A phenylalanine carried on a loop is the landmark of this site on the target, a winged helix DNA-binding domain-containing protein from Actinomycetes.

Target sequence: MDRVIGRRLRRHSLIETSDDPVGVVRAMCGVHAQVMSAAELSVGLRTNLTRQQVRDALWVDRTLVKTRGPRGTVHLLPAVDLPMWTGALAQLPHRLMLLTPQQTAEVVAAIADALRDAELTADELTEAVVERTGPWAGERVMEAFGGTPWPRWVEAMGTASNLGAMCFAPNKGRKTAYTSPQRWLPGFTPAADGAVELLHAYLRSYGPATQAHFAKWLAAPKRWVNELFERADLEEVDGGWVVRGDTQWPDEPPGGVRLLPYFDAYVVGSHPREVVFPGRAFERALSGGQAGNFPVLLVDGVVAGVWHQKRSGKRIVVTVEPFGTLSKAHLAELDEQVAWVGGFLEGRPELTIGAVAVGGHA

The starting design is a helical minibinder of 85 residues: SKKELKKFIKELIKLVKKALKQKNYASQVSIFNEAKDPAFKDAKDEKLYFFFKLMMYMMDDVKDAKEMKKMLKMVLKELEKELKE

Structure prediction before any mutation:
Amino acid sequence: MDRVIGRRLRRHSLIETSDDPVGVVRAMCGVHAQVMSAAELSVGLRTNLTRQQVRDALWVDRTLVKTRGPRGTVHLLPAVDLPMWTGALAQLPHRLMLLTPQQTAEVVAAIADALRDAELTADELTEAVVERTGPWAGERVMEAFGGTPWPRWVEAMGTASNLGAMCFAPNKGRKTAYTSPQRWLPGFTPAADGAVELLHAYLRSYGPATQAHFAKWLAAPKRWVNELFERADLEEVDGGWVVRGDTQWPDEPPGGVRLLPYFDAYVVGSHPREVVFPGRAFERALSGGQAGNFPVLLVDGVVAGVWHQKRSGKRIVVTVEPFGTLSKAHLAELDEQVAWVGGFLEGRPELTIGAVAVGGHA
Amino acid sequence: SKKELKKFIKELIKLVKKALKQKNYASQVSIFNEAKDPAFKDAKDEKLYFFFKLMMYMMDDVKDAKEMKKMLKMVLKELEKELKE
């Protein structure tokens, strides 16, 4: 496991920073971005980018796109990987209650057309979808919530994202806007082998891994994943799978200290959980078996504490709760990481070693 | 059926109340991550998953813990009203 941990650290750019933010996001297999500040930290700690440069990669350079990715959750993805992601995600089963398959196809086509050259809020997109389909798409049919119902077409938003018909645009004031991912990668189509490509990408960064690990990570049916593994070109290593020939391991043992934000891809994608979250970490830093729901202290590639940061003006208090004794060397590295957090967030950091009383543990 | 819908609403109320107890936005988001079990196989889990897809749409416009709390209080009020029916 030490060699596996060491390889994951390298491939995640958690040993040395990378000057290739697209490659970093690809290696993470997407960056969880429902909490955008956490996504910015995840990219920032792996690169030489400032917070603003991460935002510019998304909204100015368009080398990163914000859309729904693994588990139907909002992610930053490399724009050039859109064919792989849409090719893979389009193959996942979709069960819709409010829309027939024909209505779904009509709504997705309407979304794609409406967003081709526009940035629209949900209200504006509702109007555009109804214009292109009919009043049925705008009918507010979910009455379970006291007549504050959602329009029918909304059920297809995840499907539309998976098919490459929509992504996020810059906000219109405080409202979220949507647009076409074609504006990030003109002319792209879903890759026919996108599911195999995605499996290979996951195994390069998180492997060796099993069918169960990938199924959980992607929120995909186990039967579909088993069939995918059978047709992919893989080999077995240490009770899991890697891409065939991807059997080279680092010589140096795993090392380093990192402060990972909420939802960081390293802990979300890495298995077995007992290895990544050893001892007390398994109980303290997982939530119902889910990784990423707490900011973690990573020491030599495994979770060794939790942390929290709180800003008051320029002052940033970084509270770290280690699960064991940190060596002098690890404490020095922790000081460096706290200083880095302060610089990235443009504040004056202050380290406190003590209990974290925020989140599910409070 | 009406009985199944009420049971489903009660489960949703539990999750919304758990999220309302959280003090920061990331913790609120993490409660819904727990509800997104990727292996939904039975109808009850599918309905819960469907609800969270729609909740995620609403969350697209939520930018911080204050806005999340406001949205969740509104949703809770409507769920409790529907349950009394």
């Amino acid at each position: 496991m030490d060699r596996v941990i060491g390889r994951r650290l390298r491939r995640h750019s958690l040993i040395e920073t990378s000057d290739d933010p697209v490659g970093v996001v690809r290696a993470m297999c997407g960056v969880h971005a429902q909490v955008m500040s956490a996504a910015e930290l995840s990219v920032g700690l792996r690169t030489n980018l400032t917070r603003q440069q991460v935002r510019d990669a998304l909204w100015v350079d368009r080398t990163l796109v914000k859309t729904r990715g693994p588990r139907g959750t909002v992610h930053l993805l490399p724009a050039v990987d859109l064919p792989m992601w849409t090719g893979a995600l389009a193959q996942l089963p979709h069960r819709l209650m409010l829309l027939t398959p024909q209505q779904t196809a009509e709504v997705v086509a309407a979304i794609a057309d409406a967003l081709r050259d526009a940035e629209l809020t949900a209200d504006e997109l509702t109007e555009a979808v109804v214009e292109r389909t009919g009043p049925w798409a705008g009918e507010r049919v979910m009455e379970a919530f006291g007549g504050t119902p959602w329009p029918r077409w909304v059920e297809a938003m995840g499907t539309a994202s998976n098919l490459g018909a929509m992504c996020f645009a810059p906000n219109k004031g405080r409202k979220t806007a949507y647009t076409s991912p074609q504006r990030w990668l003109p002319g792209f189509t879903p890759a026919a082998d996108g599911a195999v490509e995605l499996l290979h990408a996951y195994l390069r960064s998180y492997g060796p891994a099993t069918q169960a690990h990938f199924a959980k990570w992607l929120a995909a049916p186990k039967r579909w994943v088993n069939e995918l593994f059978e047709r992919a070109d893989l080999e077995e290593v240490d009770g899991g799978w890697v891409v065939r020939g991807d059997t080279q391991w680092p010589d140096e043992p795993p090392g380093g200290v990192r402060l990972l934000p909420y939802f960081d891809a390293y802990v979300v994608g890495s298995h077995p959980r007992e290895v990544v979250f050893p001892g007390r970490a398994f109980e303290r830093a997982l939530s119902g078996g889910q990784a990423g729901n707490f900011p973690v202290l990573l020491v030599d590639g495994v979770v060794a504490g939790v942390w929290h940061q709180k800003r008051s003006g320029k002052r940033i208090v970084v509270t770290v709760e280690p699960f064991g004794t940190l060596s002098k060397a690890h404490l020095a590295e922790l000081d460096e990481q706290v200083a880095w957090v302060g610089g990235f967030l443009e504040g004056r950091p202050e380290l406190t070693i003590g209990a974290v009383a925020v989140g599910g543990h409070a | 059926s009406k009985k199944e819908l009420k049971k489903f609403i009660k489960e949703l109320i539990k999750l919304v109340k758990k999220a309302l107890k959280q003090k920061n936005y990331a913790s609120q988001v993490s409660i819904f991550n727990e509800a997104k079990d990727p292996a939904f196989k039975d109808a009850k889990d599918e309905k819960l998953y469907f609800f969270f897809k729609l909740m995620m749409y609403m969350m697209d416009d939520v930018k911080d813990a204050k806005e999340m709390k406001k949205m969740l209080k509104m949703v809770l009020k409507e769920l409790e009203k529907e349950l009394k029916e």

That phenylalanine is target F145. All structures and outcomes here come from computational prediction, not from measurement. Each variant makes replacements in the incumbent, the best binder so far, and is compared with it.

Q: How would Y25K with D60Y change the interaction with the target?

A: It is predicted to weaken it greatly, so the starting design stays. Binder Y25, in helix 2, hydrogen bonds to target Q34 and rests against V35. Binder D60, in helix 3, forms a salt bridge with target R68 and hydrogen bonds to T176 and Y178. Lysine lacks the ring and tyrosine lacks the charge, so either replacement could be responsible. The variant cannot be placed reliably on the target.

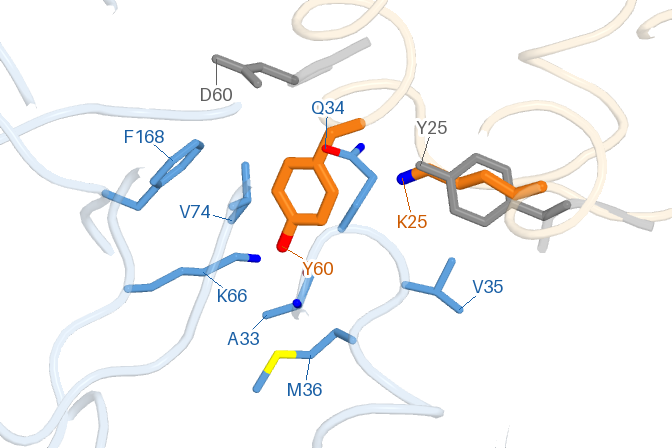
D60Y and Y25K laid onto the earlier pose near target Q34, V35 and F168, with old side chains gray, new ones orange and target residues blue. Throughout, dashed lines are the polar contacts of just the one model drawn; the text counts only contacts that most of the models share.

Q: Is the variant with Y49F and L54F better, worse or the same as the incumbent?

A: Better, by prediction, and both helix 3 replacements are carried forward. Binder Y49 has no lasting contact, whereas F49 lies against target R95 and M97. Binder L54 touches target M142 and W150, while F54 meets F145, W150 and E155. Binder K53 also gains a salt bridge to target E155 and a hydrogen bond to the R95 backbone. A ring at position 54 plausibly suits its aromatic neighbours, though the credit cannot be divided.

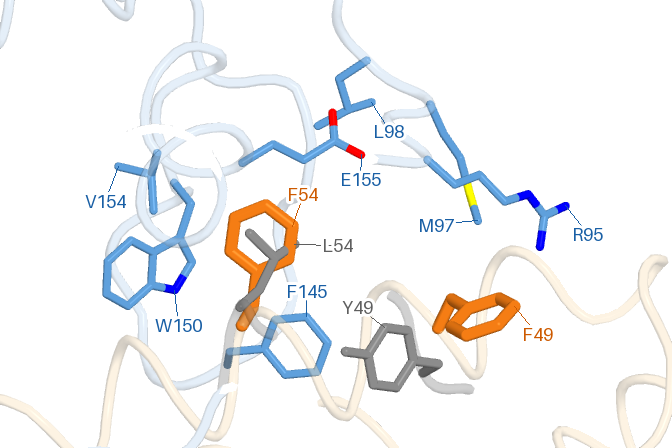
L54F and Y49F with target R95, M97, F145, W150 and E155.

Q: True or false: F50K with D60W would boost the binder's affinity?

A: False; predicted affinity falls sharply. In helix 3, binder F50 nestles among target M97, L98 and M142, a greasy patch where charged K50 only grazes M97. Binder W60 leans on target Q34 and gives up the aspartate's bonds to R68, T176 and Y178. Both losses probably hurt, and neither replacement is kept.

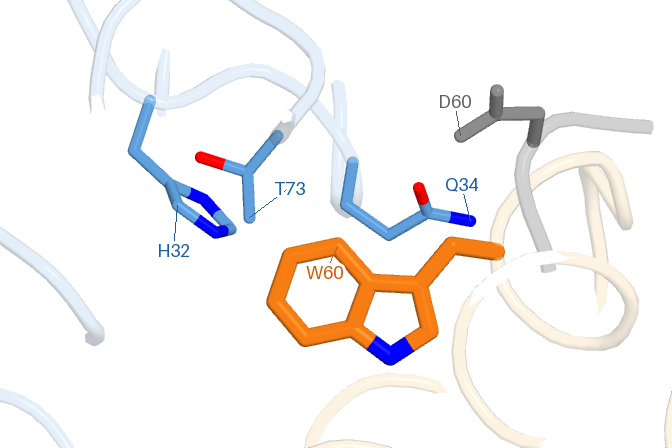
D60W near target H32, Q34 and T73, with the old binder laid onto the new pose.

Q: What is the verdict on F40M with M58K: tighter, looser or the same binding?

A: Tighter, as modelled, and this becomes the incumbent. Binder position 40, in helix 2, has no persistent contact before or after. In helix 3, M58 touches target F145 and W150, while K58 has no stable partner here. Elsewhere, binder S30 gains a hydrogen bond to the target N293 backbone and binder E78 reaches target F145, but binder K36 loses its bond to target T73. These contacts do not clearly explain the gain.

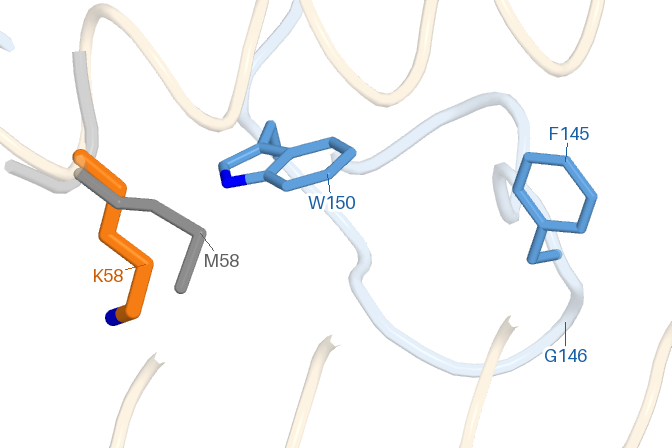
M58K beside target F145, G146 and W150.

Q: What effect do S30N and Y57M have on affinity?

A: Computed affinity decreases greatly, and the pair is dropped. Binder Y57, in helix 3, lies against target R68, V154, E155 and M157 and hydrogen bonds to the G158 backbone. Binder S30, in helix 2, fits against target Y262, F263 and N293. No dependable binding arrangement emerges for the variant. Methionine may poorly replace the ring and hydroxyl, or asparagine may crowd a tight spot.

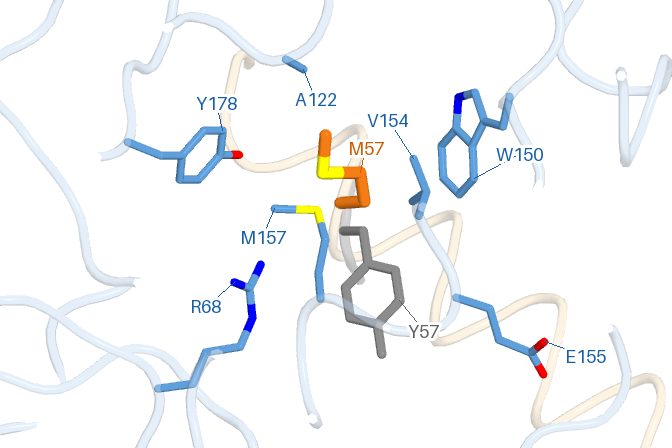
Y57M among target R68, V154, E155 and M157.

Q: Does the design bind worse than the incumbent after K53N and D60F?

A: Yes, it is expected to bind far worse, and the incumbent stands. Binder K53, in helix 3, hydrogen bonds to the target R95 backbone, which a shorter asparagine may not reach. Binder F60 cannot reproduce the salt bridge to target R68, and the variant's placement is uncertain. Each aromatic replacement of D60 accompanies a large loss, which suggests that the aspartate matters, although it never changes alone.

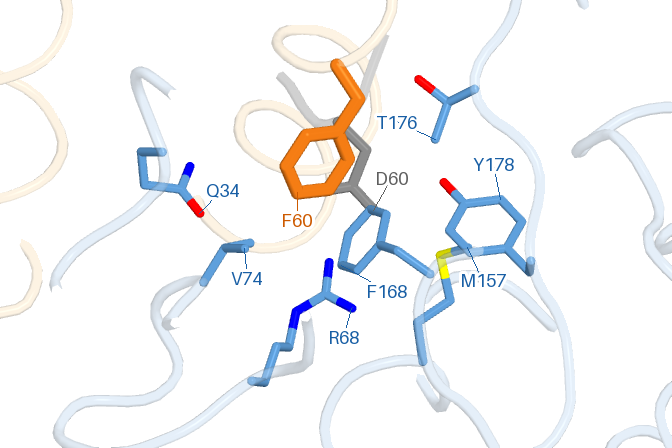
D60F with target R68, F168, T176 and Y178.

Q: How would E46D with L48W alter the interaction?

A: The prediction is that it likely wouldn't change, so neither helix 3 replacement is retained. Binder E46 touches target M97, whereas D46 forms a salt bridge with target R95, perhaps an even trade. Position 48 makes no regular contact as either leucine or tryptophan.

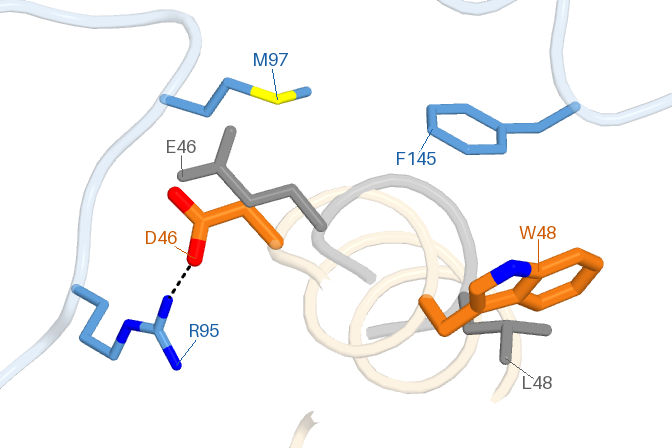
E46D and L48W with target R95, M97 and F145.

Q: Is the variant carrying E78Y and E82W better, worse or the same for binding?

A: About the same, as computed, and the incumbent remains. In helix 4, binder Y78 rests on target F145 just as E78 does. Binder E82 only brushes that ring, and W82 finds no consistent partner. Extra aromatic bulk here seems to add little.

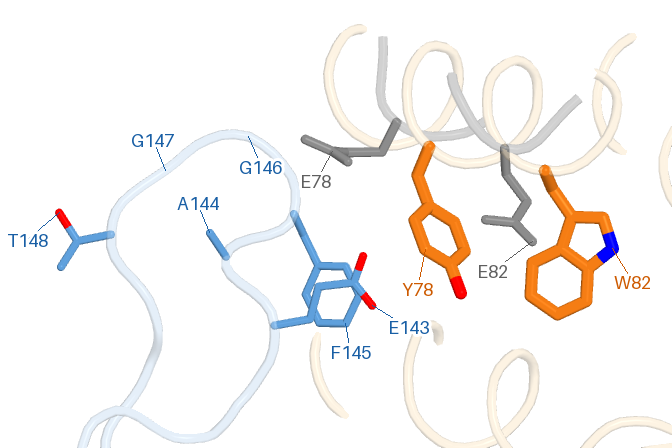
E78Y and E82W beside target A144, F145 and G146.

Q: True or false: Y25M with V29A would raise affinity?

A: False; modelled affinity drops steeply, and both are discarded. In helix 2, binder Y25 and V29 together cover target Q34 and V35, with the valine also reaching target F263. Methionine lacks the tyrosine's hydroxyl, and alanine offers less nonpolar surface. Thinning this patch may be why the variant has no well-defined position on the target.

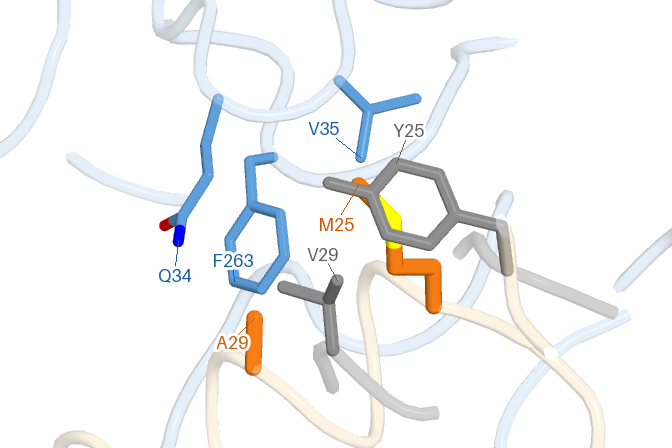
V29A and Y25M with target Q34, V35 and F263.

Q: Tighter, looser or the same: what is the verdict on E46L with M59N?

A: Much looser, by prediction, so the incumbent holds. In helix 3, binder E46 touches target M97, while binder M59 lies against target Q34 and hydrogen bonds to it through its own backbone. The variant's contacts are too uncertain to read. Asparagine may lose the methionine's packing, but removing the acid at position 46 could also contribute.

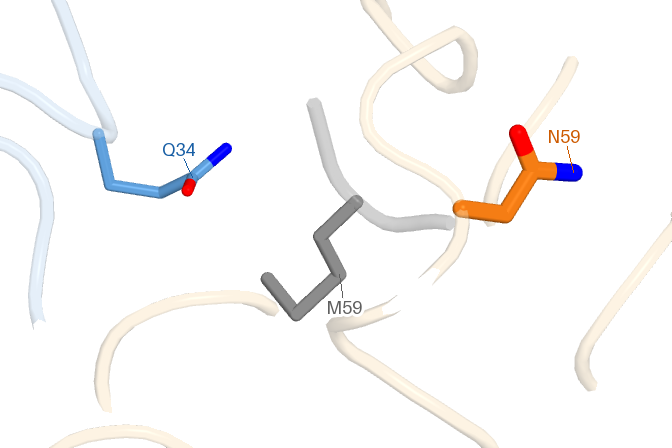
M59N near target Q34, with the variant laid onto the earlier pose.

Q: How do S27L and E82I affect affinity?

A: They have no discernible effect on predicted affinity and are not kept. Binder S27, in helix 2, hydrogen bonds to target Y262, while L27 instead presses against target Y262, V358 and G359. The packing may compensate for the lost bond. Binder I82, in helix 4, forms no lasting contact.

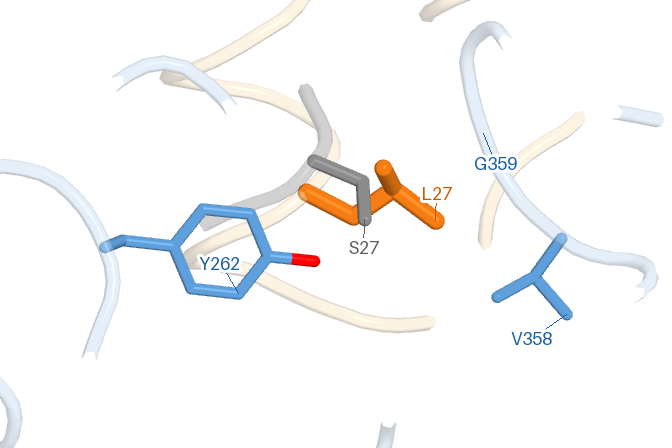
S27L with target Y262, V358 and G359.

Q: Is this a worse binder than the incumbent after N24E, S30G and D37E?

A: No, it is predicted to bind better, and all three are carried forward. Binder N24, in a loop, only skims target Y262 and H308, while the longer E24 hydrogen bonds to both. In helix 2, E37 similarly turns a glancing contact with target Q290 into a hydrogen bond. Binder G30 gives up the serine's packing but bonds to target N293 through its own backbone, and binder E34 gains a bond there too. Longer reach and a closer fit may both help, but no replacement is tested alone.

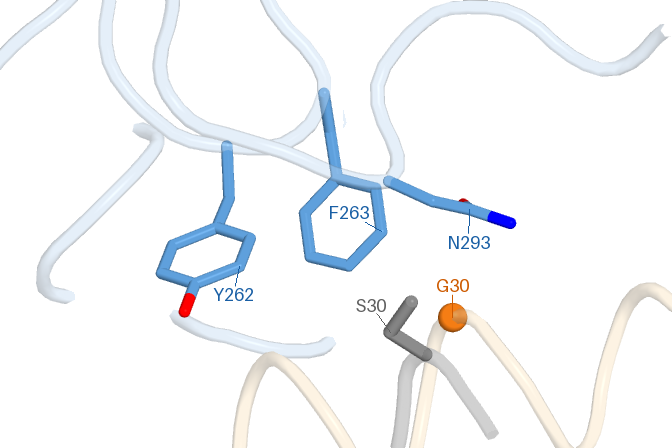
S30G with target Y262, F263 and N293.

Q: How would F50L with F51L change the interaction?

A: As modelled, it likely wouldn't, and the incumbent stays. In helix 3, binder F50 contacts target R95, L96 and M97, while L50 meets M97, L98, M142 and E155. Binder position 51 touches target F145 either way. Leucine apparently supplies enough hydrophobic surface at both positions.

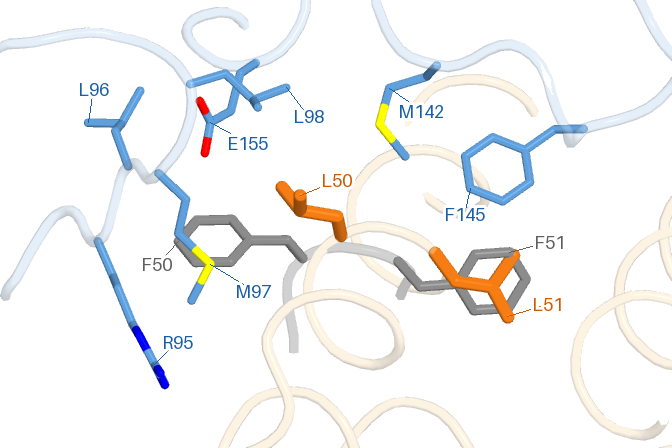
F50L and F51L with target M97, L98, M142 and F145.

The best design overall carries N24E, S30G, D37E, F40M, Y49F, L54F and M58K. It is predicted to bind far better than the start, with a confidently modelled interface.

Final sequence: SKKELKKFIKELIKLVKKALKQKEYASQVGIFNEAKEPAMKDAKDEKLFFFFKFMMYKMDDVKDAKEMKKMLKMVLKELEKELKE

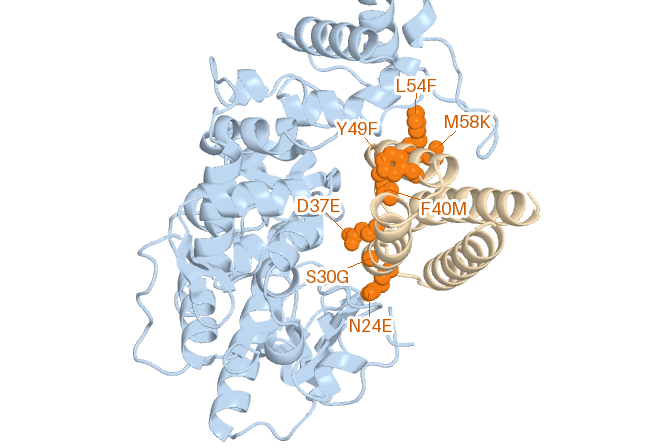
The whole final complex, with the target pale blue, the binder pale orange and side chains that differ from the start as orange spheres.

For this target, the predictions favor an interface carried by binder helices 2 and 3. In and near helix 2, they favor Y25 and V29 over target Q34 and V35, a very small residue at position 30, and glutamates at 24 and 37 reaching target Y262, H308 and Q290. In helix 3, they favor phenylalanines at 49 and 54, and phenylalanine or leucine at 50 and 51, along the surface from target R95 to F145 and W150. They also favor keeping binder Y57 against the target helix around V154, binder M59 at target Q34, and binder D60 paired with target R68.

The changes to avoid, each seen only alongside another replacement, are aromatics at binder position 60, lysine at 50, asparagine at 30 or 59, alanine at 29, and loss of the tyrosine at 25 or 57. K53N and E46L also accompany large predicted losses, while added bulk at 48, 78 or 82 shows no predicted benefit.